# A Helical Minibinder Against a Rho-Binding Antiterminator

The target was a Rho-binding antiterminator from a Saprospiraceae bacterium, possibly a single domain of it: MPDRTPYRPISCSFYDELELAALQQRLCLVHFRDEEGGELRVQSRIRQLLTRDGEEFLQLDTGEWVRLDRLIAIDDKRLEHYC

The starting design was a minibinder of 64 residues: MSLAEILRKEAEGMSIEAAHLFVLLVVHEFKRENGGREYTEEEKEFLRVADEIKRRYREWLLKQ

Predicted complex (target, then binder):
């Protein structure tokens, strides 16, 4: 079943932080919610960013995709602090 | 020529993706060197133009 929660684009400045981290191939602590609402913390590089059908995703080293509005933080940078 | 004018001129010669990447790196370096102080009006305008370019790219992506 596709994710039925409407996507809400994250702040431009947080998106820029993600893009910079991916470009630098920086190993990050990626903190996010899964589809069941559980919180996960994964040490990973951001392999790539993808925009598809009006939604934005990052890819972890494992190949897993995380929709950007499920992010809580990258390292010490919290999504809620970006406006 | 002002910093903002230079930024616009350089970006005009690039694809939208290249312009976005260029601006991302230049702003990152600027903030690394000059963060934590009050920016001049010229610097504020430079940052506004950079934000416009970055926003334009992301909006373009979301429409694809």
């Amino acid at each position: 079943m596709p994710d039925r929660t409407p996507y809400r684009p994250i702040s431009c400045s947080f998106y820029d932080e993600l893009e910079l981290a991916a470009l630098q191939q920086r190993l990050c602590l990626v903190h996010f919610r899964d589809e069941e609402g559980g919180e996960l913390r994964v040490q990973s590089r951001i392999r790539q960013l993808l925009t598809r059908d009006g939604e934005e995703f990052l890819q972890l080293d494992t190949g897993e995709w995380v929709r950007l509005d499920r992010l809580i933080a990258i390292d010490d940078k919290r999504l809620e602090h970006y406006c | 020529m002002s910093l903002a004018e230079i930024l616009r001129k350089e970006a005009e010669g690039m694809s939208i993706e290249a312009a976005h990447l260029f601006v991302l790196l230049v702003v990152h370096e600027f903030k690394r060197e000059n963060g934590g102080r009050e920016y001049t009006e010229e610097e504020k305008e430079f940052l506004r133009v950079a934000d416009e370019i970055k926003r334009r790219y992301r909006e373009w992506l979301l429409k694809q």

The site combined a helical patch, where the target's acidic D16 and E19 lay beside C12, Y15, L20 and L23, with a region of strands and loops carrying I10, T51, G54 and E56. From the binder's second helix, H20 hydrogen-bonded to E19, while L21, L24, L25 and H28 covered the helical patch. From its third helix, K54 paired with D16, and R58, L61 and L62 reached the strands and loops.

All structures were computer models, and effects on binding were predicted from them rather than measured. Each variant was made from and compared with the current lead, initially the starting design.

## The third helix and its partners

The first variant combined K54->R with L61->Y. Binder K54 had formed a salt bridge with target D16, and L61 had rested against target T51. The result was a large predicted loss. The binder could no longer be placed reliably on the target, so there were no contacts to interpret, and neither substitution could be blamed individually.

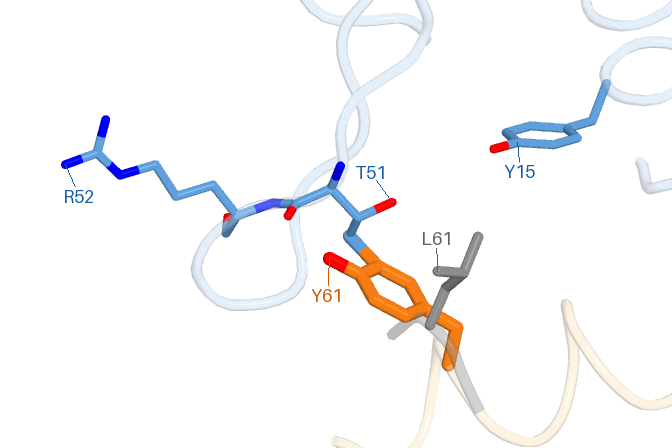
L61->Y is shown near target Y15, T51 and R52, with the old side chain gray, the new one orange and target residues blue. Here and below, any dashes link polar atoms that lie close in one sampled model; a bond that most other predictions lack is treated as absent in the text.

K54->D, made alone, reversed the charge of the residue that paired with target D16. It was predicted to be deleterious. The aspartate lay close to D16, and although binder L62 gained contact with target P9, packing against target I10, L23 and T51 was reduced. Repulsion between the carboxylates probably disturbed the fit.

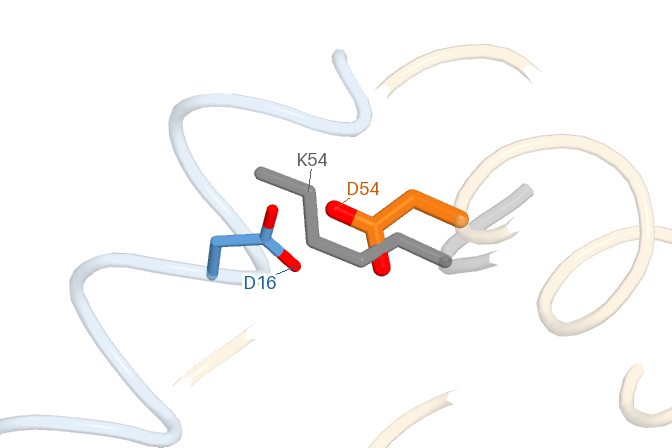
K54->D is shown beside target D16.

L62->K put a flexible, positively charged side chain where leucine had covered target T51, G54 and E56. Predicted affinity was much lower, and no dependable binding arrangement emerged. Lysine might have seemed a natural partner for E56, but a nearby opposite charge does not ensure a salt bridge. The cause of so large an effect remained unclear.

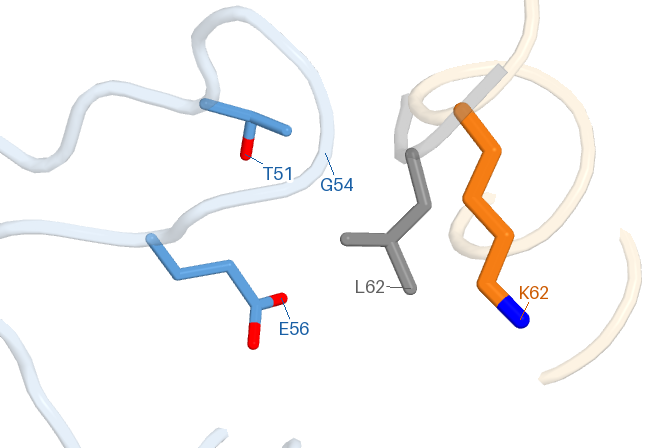
L62->K is superimposed on the earlier design's pose, with target T51, G54 and E56.

The same leucine, with its contacts to target T51, G54 and E56, was next replaced in L62->P. The modelled interface deteriorated severely, leaving the binder's position uncertain. Proline lacks the amide hydrogen used in helical hydrogen bonding, and it may have distorted the end of the third helix.

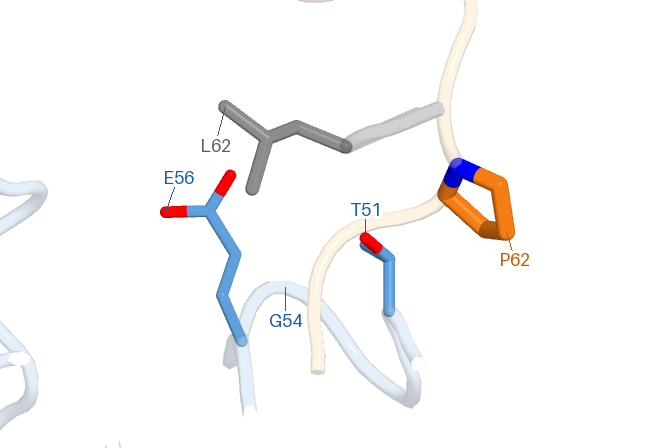
L62->P is overlaid on the earlier design's pose beside target T51, G54 and E56.

## Around target E19

Y57->H gave the binder a smaller ring where tyrosine had only grazed target E19. The substitution was predicted to be beneficial, and this variant became the current lead. Histidine was just as marginal a contact. Elsewhere, binder R55 formed a salt bridge with target D16, binder D51 came near that same acid, and R58 stopped packing against target I10. These mixed changes did not clearly explain the gain.

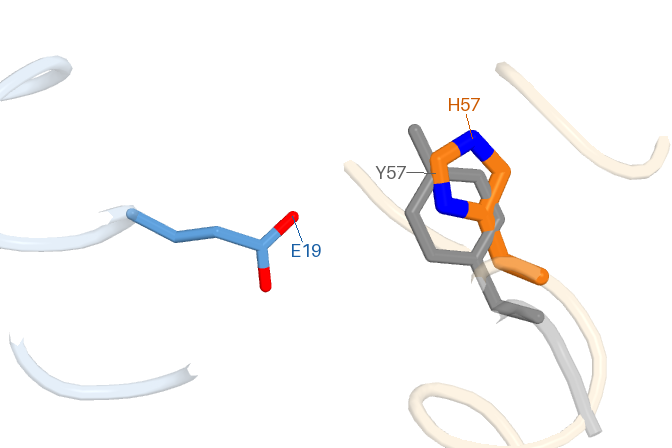
Y57->H is shown with target E19.

On the second helix, H20->N replaced a histidine that both lay against target E19 and hydrogen-bonded to it. Predicted affinity was higher, and N20 was carried forward with H57. Asparagine kept the hydrogen bond without the packing. Binder K54 now paired with E19 as well as D16, and L24 reached target L20, while the R55 bridge disappeared. The smaller side chain may have let its neighbours settle more favorably around the glutamate.

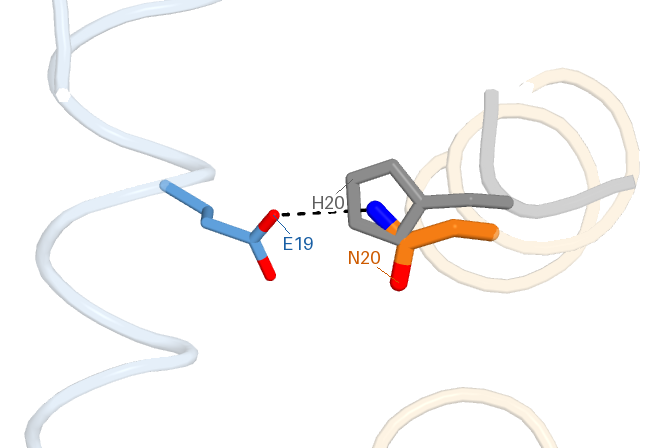
H20->N is shown next to target E19.

N20->Q and L21->F were then made together, enlarging the binder's hydrogen-bond partner for target E19 and a leucine that touched target L23. The pair was predicted to weaken binding. Both new residues kept those contacts, but K54 lost its bridge to E19 while R55 regained one to D16. The extra bulk possibly upset the arrangement around E19, though either substitution could have been responsible.

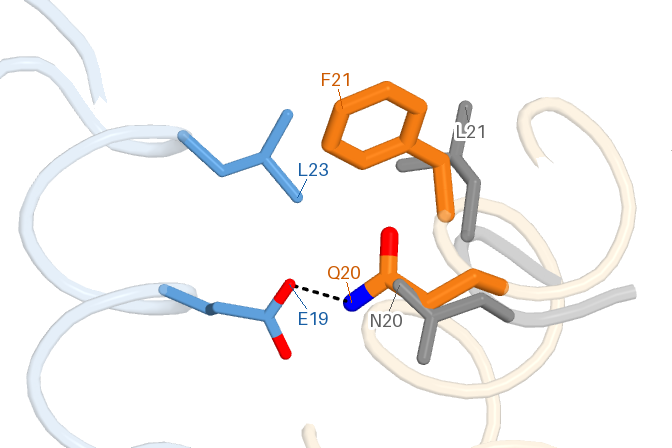
N20->Q and L21->F are shown with target E19 and L23.

## Between the strands and the helical patch

L61->D introduced an acid in place of the leucine lying against target T51. This brought a predicted loss. Aspartate still touched T51, but binder K54 no longer paired with target E19. Partly burying a carboxylate costs hydration, and a negative charge probably suited this acidic site poorly.

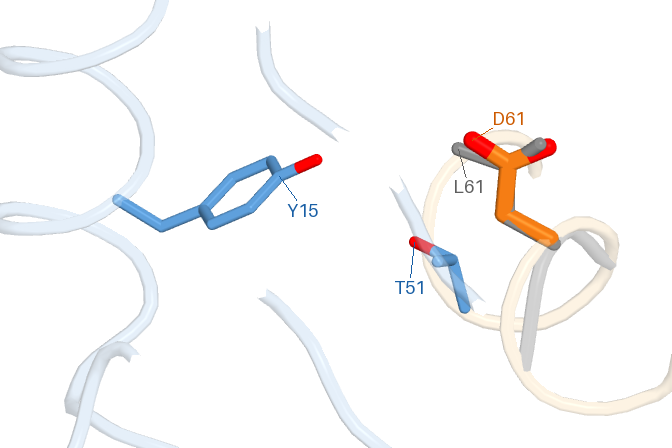
L61->D is shown near target Y15 and T51.

The next variant altered both contacting helices through L24->Y and R58->K. Binder L24 had sat among target E19, L20 and L23. R58 had hydrogen-bonded to the backbone of target I10, leaned on Y15 and formed a salt bridge with E56. The combination was predicted to be strongly deleterious, and it yielded no trustworthy complex. Lysine preserves arginine's charge but not its broad, planar array of hydrogen-bond donors. That may have mattered, although the tyrosine's effect could not be separated from it.

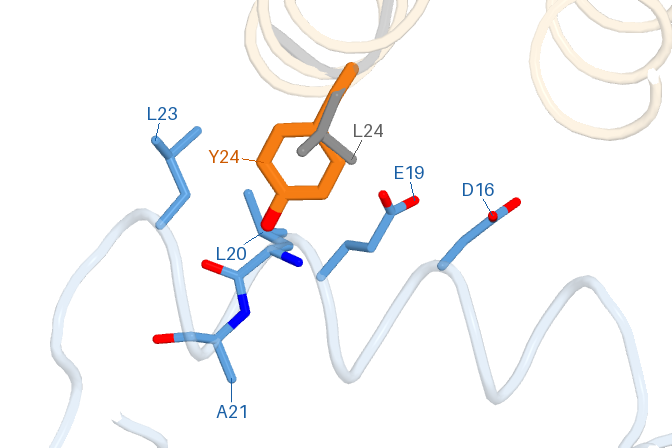
L24->Y is superimposed on the earlier design's pose, with target D16, E19, L20, A21 and L23.

Another variant joined L21->I, R58->K and L62->M. The original residues had contacted, respectively, target L23, the group of I10, Y15 and E56, and the group of T51, G54 and E56. Predicted affinity fell sharply. K58 retained Y15 and the E56 salt bridge but lacked the hydrogen bond to the I10 backbone. I21 scarcely reached L23, and M62 lost T51. The missing backbone bond was a plausible contributor, though not an isolated one.

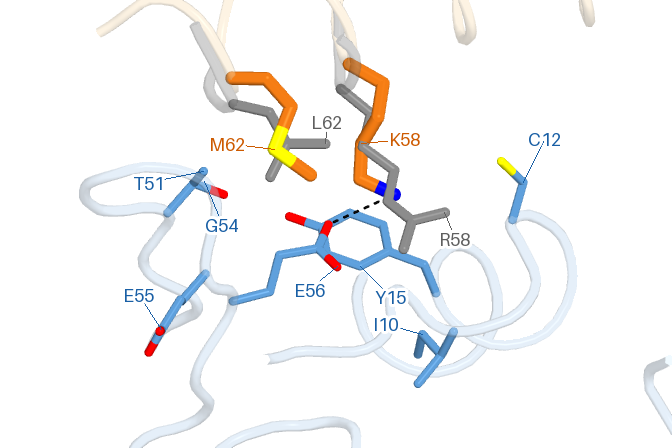
R58->K and L62->M are shown among target residues including I10, Y15, T51, G54 and E56.

K54->Y exchanged the lysine bridging target D16 and E19 for an uncharged aromatic residue. The modelled interface deteriorated. Tyrosine still lay against D16, but the salt bridges were gone, and binder L24 lost touch with target L20. Filling the space beside these acids apparently could not replace a positive charge.

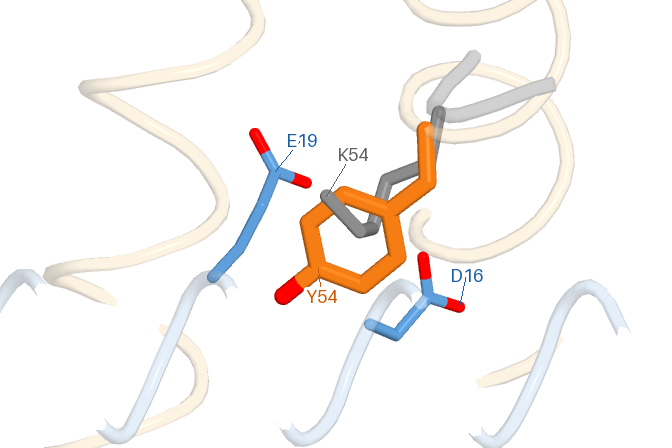
K54->Y is shown with target D16 and E19.

L21->F, K54->N and R58->G together changed a contact with target L23, the partner of target D16 and E19, and the arginine spanning target I10, Y15 and E56. A large predicted loss followed, with no well-defined placement of the binder. Removing positive charges that faced target acids was a likely cause, and glycine may also have loosened the helix.

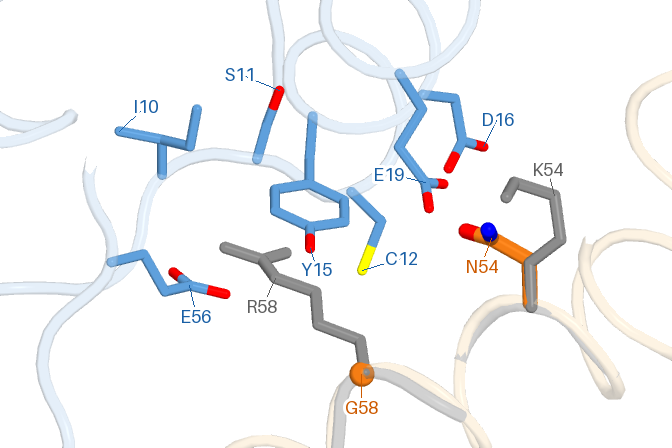
R58->G and K54->N are overlaid on the earlier design's pose, near target residues including I10, Y15, D16, E19 and E56.

## Nonpolar contacts and the neighbouring acids

L24->W placed a large indole where the binder's leucine had met target E19, L20 and L23. It was predicted to be about neutral, and the current lead was retained. Tryptophan kept those partners, added D16 and hydrogen-bonded to E19. However, binder L21 and L25 lost contact with target L23, and H28 with target L20. The ring seemed to gain its contacts at its neighbours' expense.

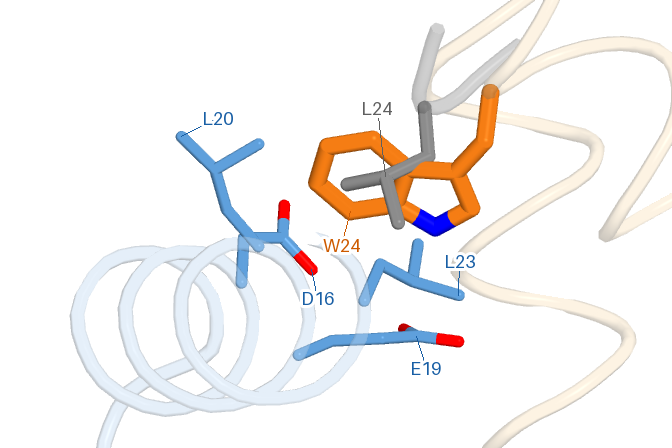
L24->W is shown with target D16, E19, L20 and L23.

L62->V shortened the side chain covering target T51, G54 and E56. Predicted affinity was essentially unchanged, and leucine stayed. Valine only brushed T51 and G54, which suggested that the full extent of leucine's packing was dispensable here.

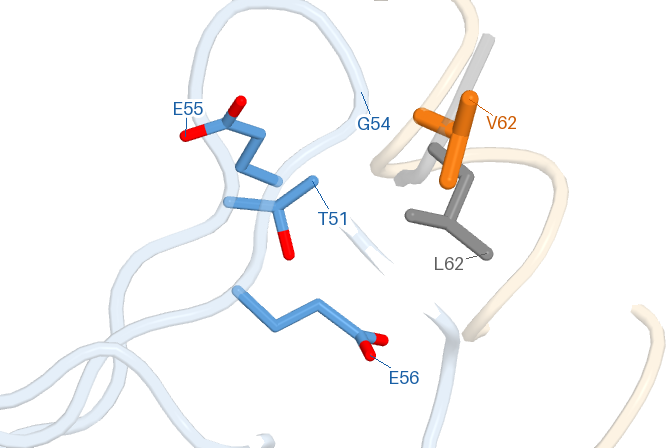
L62->V is shown beside target T51, G54, E55 and E56.

K54->R was now made by itself, at the lysine paired with target D16 and E19. There was no appreciable predicted gain or loss, and it was not adopted. Arginine bridged the same acids, while binder L24 gained contact with D16 and N20 lost its hydrogen bond to E19. Set beside the aspartate and tyrosine variants, this suggested that charge mattered more than exact shape at position 54. It also cast suspicion on L61->Y in the first variant, although the background had since changed.

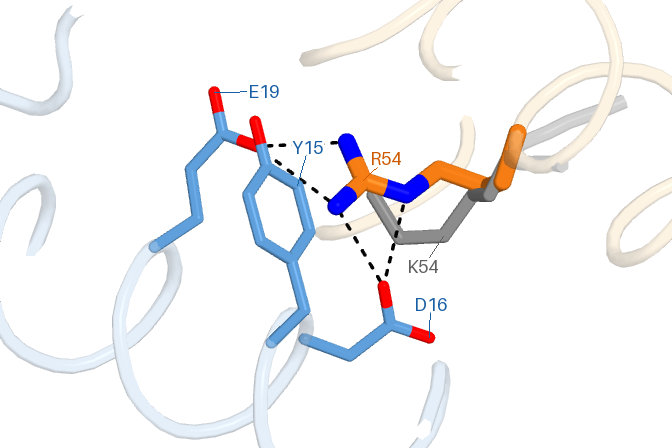
K54->R is shown near target Y15, D16 and E19.

L61->F brought an aromatic ring to the leucine position adjoining target T51. This substitution was predicted to weaken binding. Phenylalanine still touched T51 and no other contacts changed, so they offered no explanation. With aspartate also disfavored, the position appeared to prefer leucine's moderate, aliphatic shape.

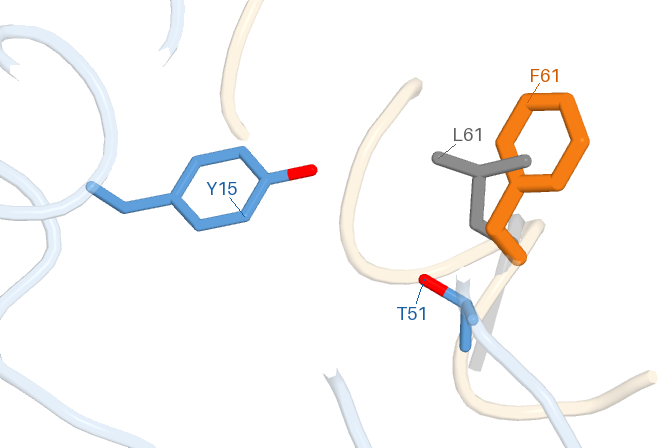
L61->F is shown with target Y15 and T51.

L21->G, K54->H and L61->M replaced binder residues that had engaged target L23, the D16 and E19 pair, and T51, respectively. Predicted affinity was lower. Glycine hardly met L23, histidine touched D16 without salt bridges, and methionine kept T51. Binder L24 also lost target L20. Histidine is mostly uncharged at neutral pH, and the pattern resembled that of K54->Y, but the other substitutions may have contributed.

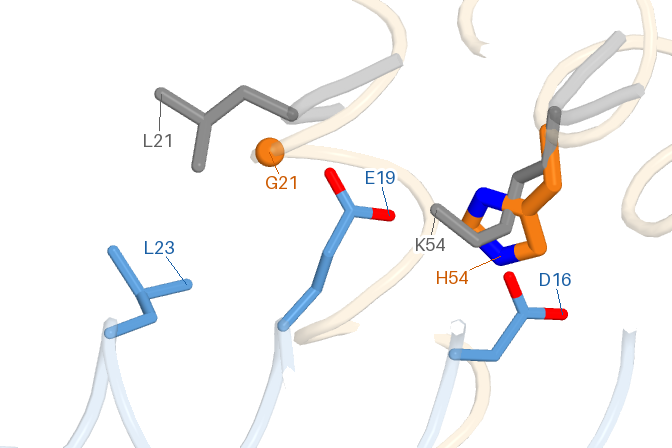
K54->H and L21->G are shown with target D16, E19 and L23.

## The edges of the interface

D51->K, H57->Y and L62->R were combined along the third helix. Binder D51 had lain near the like-charged target D16, H57 had grazed target E19, and L62 had covered target T51, G54 and E56. The modelled interface improved, and all three entered the current lead, including the return to tyrosine at position 57.

K51 lightly touched target C12, Y57 remained peripheral, and R62 kept T51 and G54 while forming a salt bridge with E56. A hydrogen bond from binder H28 to target Q24 was lost. Better charge complementarity was a reasonable explanation, though no substitution could be credited alone. The contrast with L62->K might have reflected arginine's reach and geometry, or the different surrounding sequence.

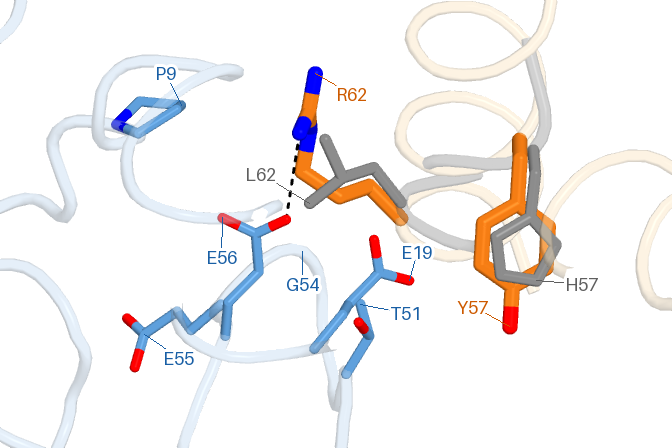
L62->R and H57->Y are shown with target P9, E19, T51, G54, E55 and E56.

I16->L and L21->I exchanged isomeric side chains on the second helix. Binder I16 had made no consistent target contact, whereas L21 had rested on target L23. The pair was predicted to strengthen binding and was kept. L16 still had no regular partner, and I21 only skimmed L23. On the other helix, R62 traded its salt bridge with target E56 for packing against it and a hydrogen bond to the backbone of target G54. The local contacts did not explain the gain, which may have come from a small shift in how the helices sat.

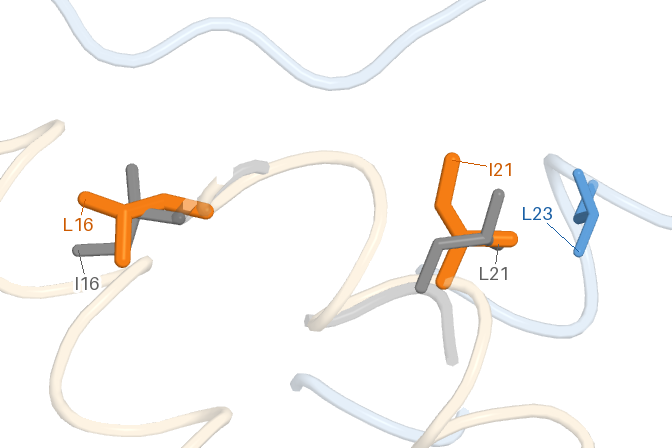
L21->I and I16->L are shown with target L23.

## The interface as a whole

That last variant was the best overall, with a confidently modelled interface and a predicted affinity far above that of the starting design. It carried I16->L, H20->N, L21->I, D51->K and L62->R.

Its sequence was: MSLAEILRKEAEGMSLEAANIFVLLVVHEFKRENGGREYTEEEKEFLRVAKEIKRRYREWLRKQ

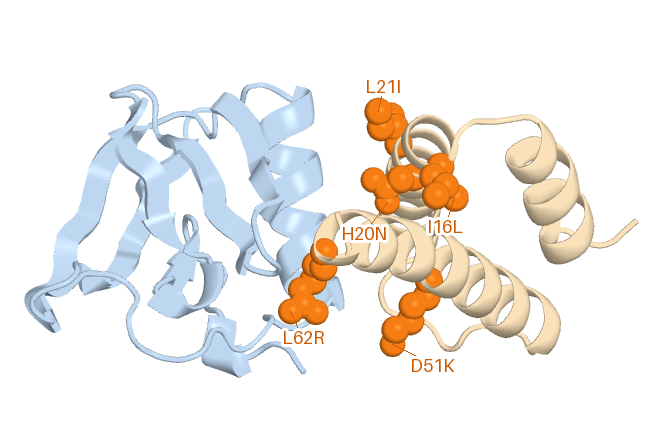
The whole final complex is shown with the target pale blue, the binder pale orange and side chains differing from the start as orange spheres.

The predictions favored a binder whose third helix presented positive side chains to the target's acids. Position 54 needed lysine or arginine opposite target D16 and E19. Arginine at 58 linked the target's I10 backbone, Y15 and E56, and every variant replacing it suffered a large predicted loss, although each carried other substitutions too. K51 beside target C12 and R62 over target T51, G54 and E56 were favored as part of a combination. Leucine was the best residue tried at 61, against target T51.

On the second helix, the predictions favored a compact hydrogen-bond donor, N20, facing target E19, with L24, L25 and H28 covering target L20 and L23. Tryptophan at 24 offered no advantage, and close packing from position 21 appeared unnecessary. They argued against acidic or uncharged residues at 54, acidic or aromatic residues at 61, and proline or lysine at 62, at least as single substitutions in the starting design.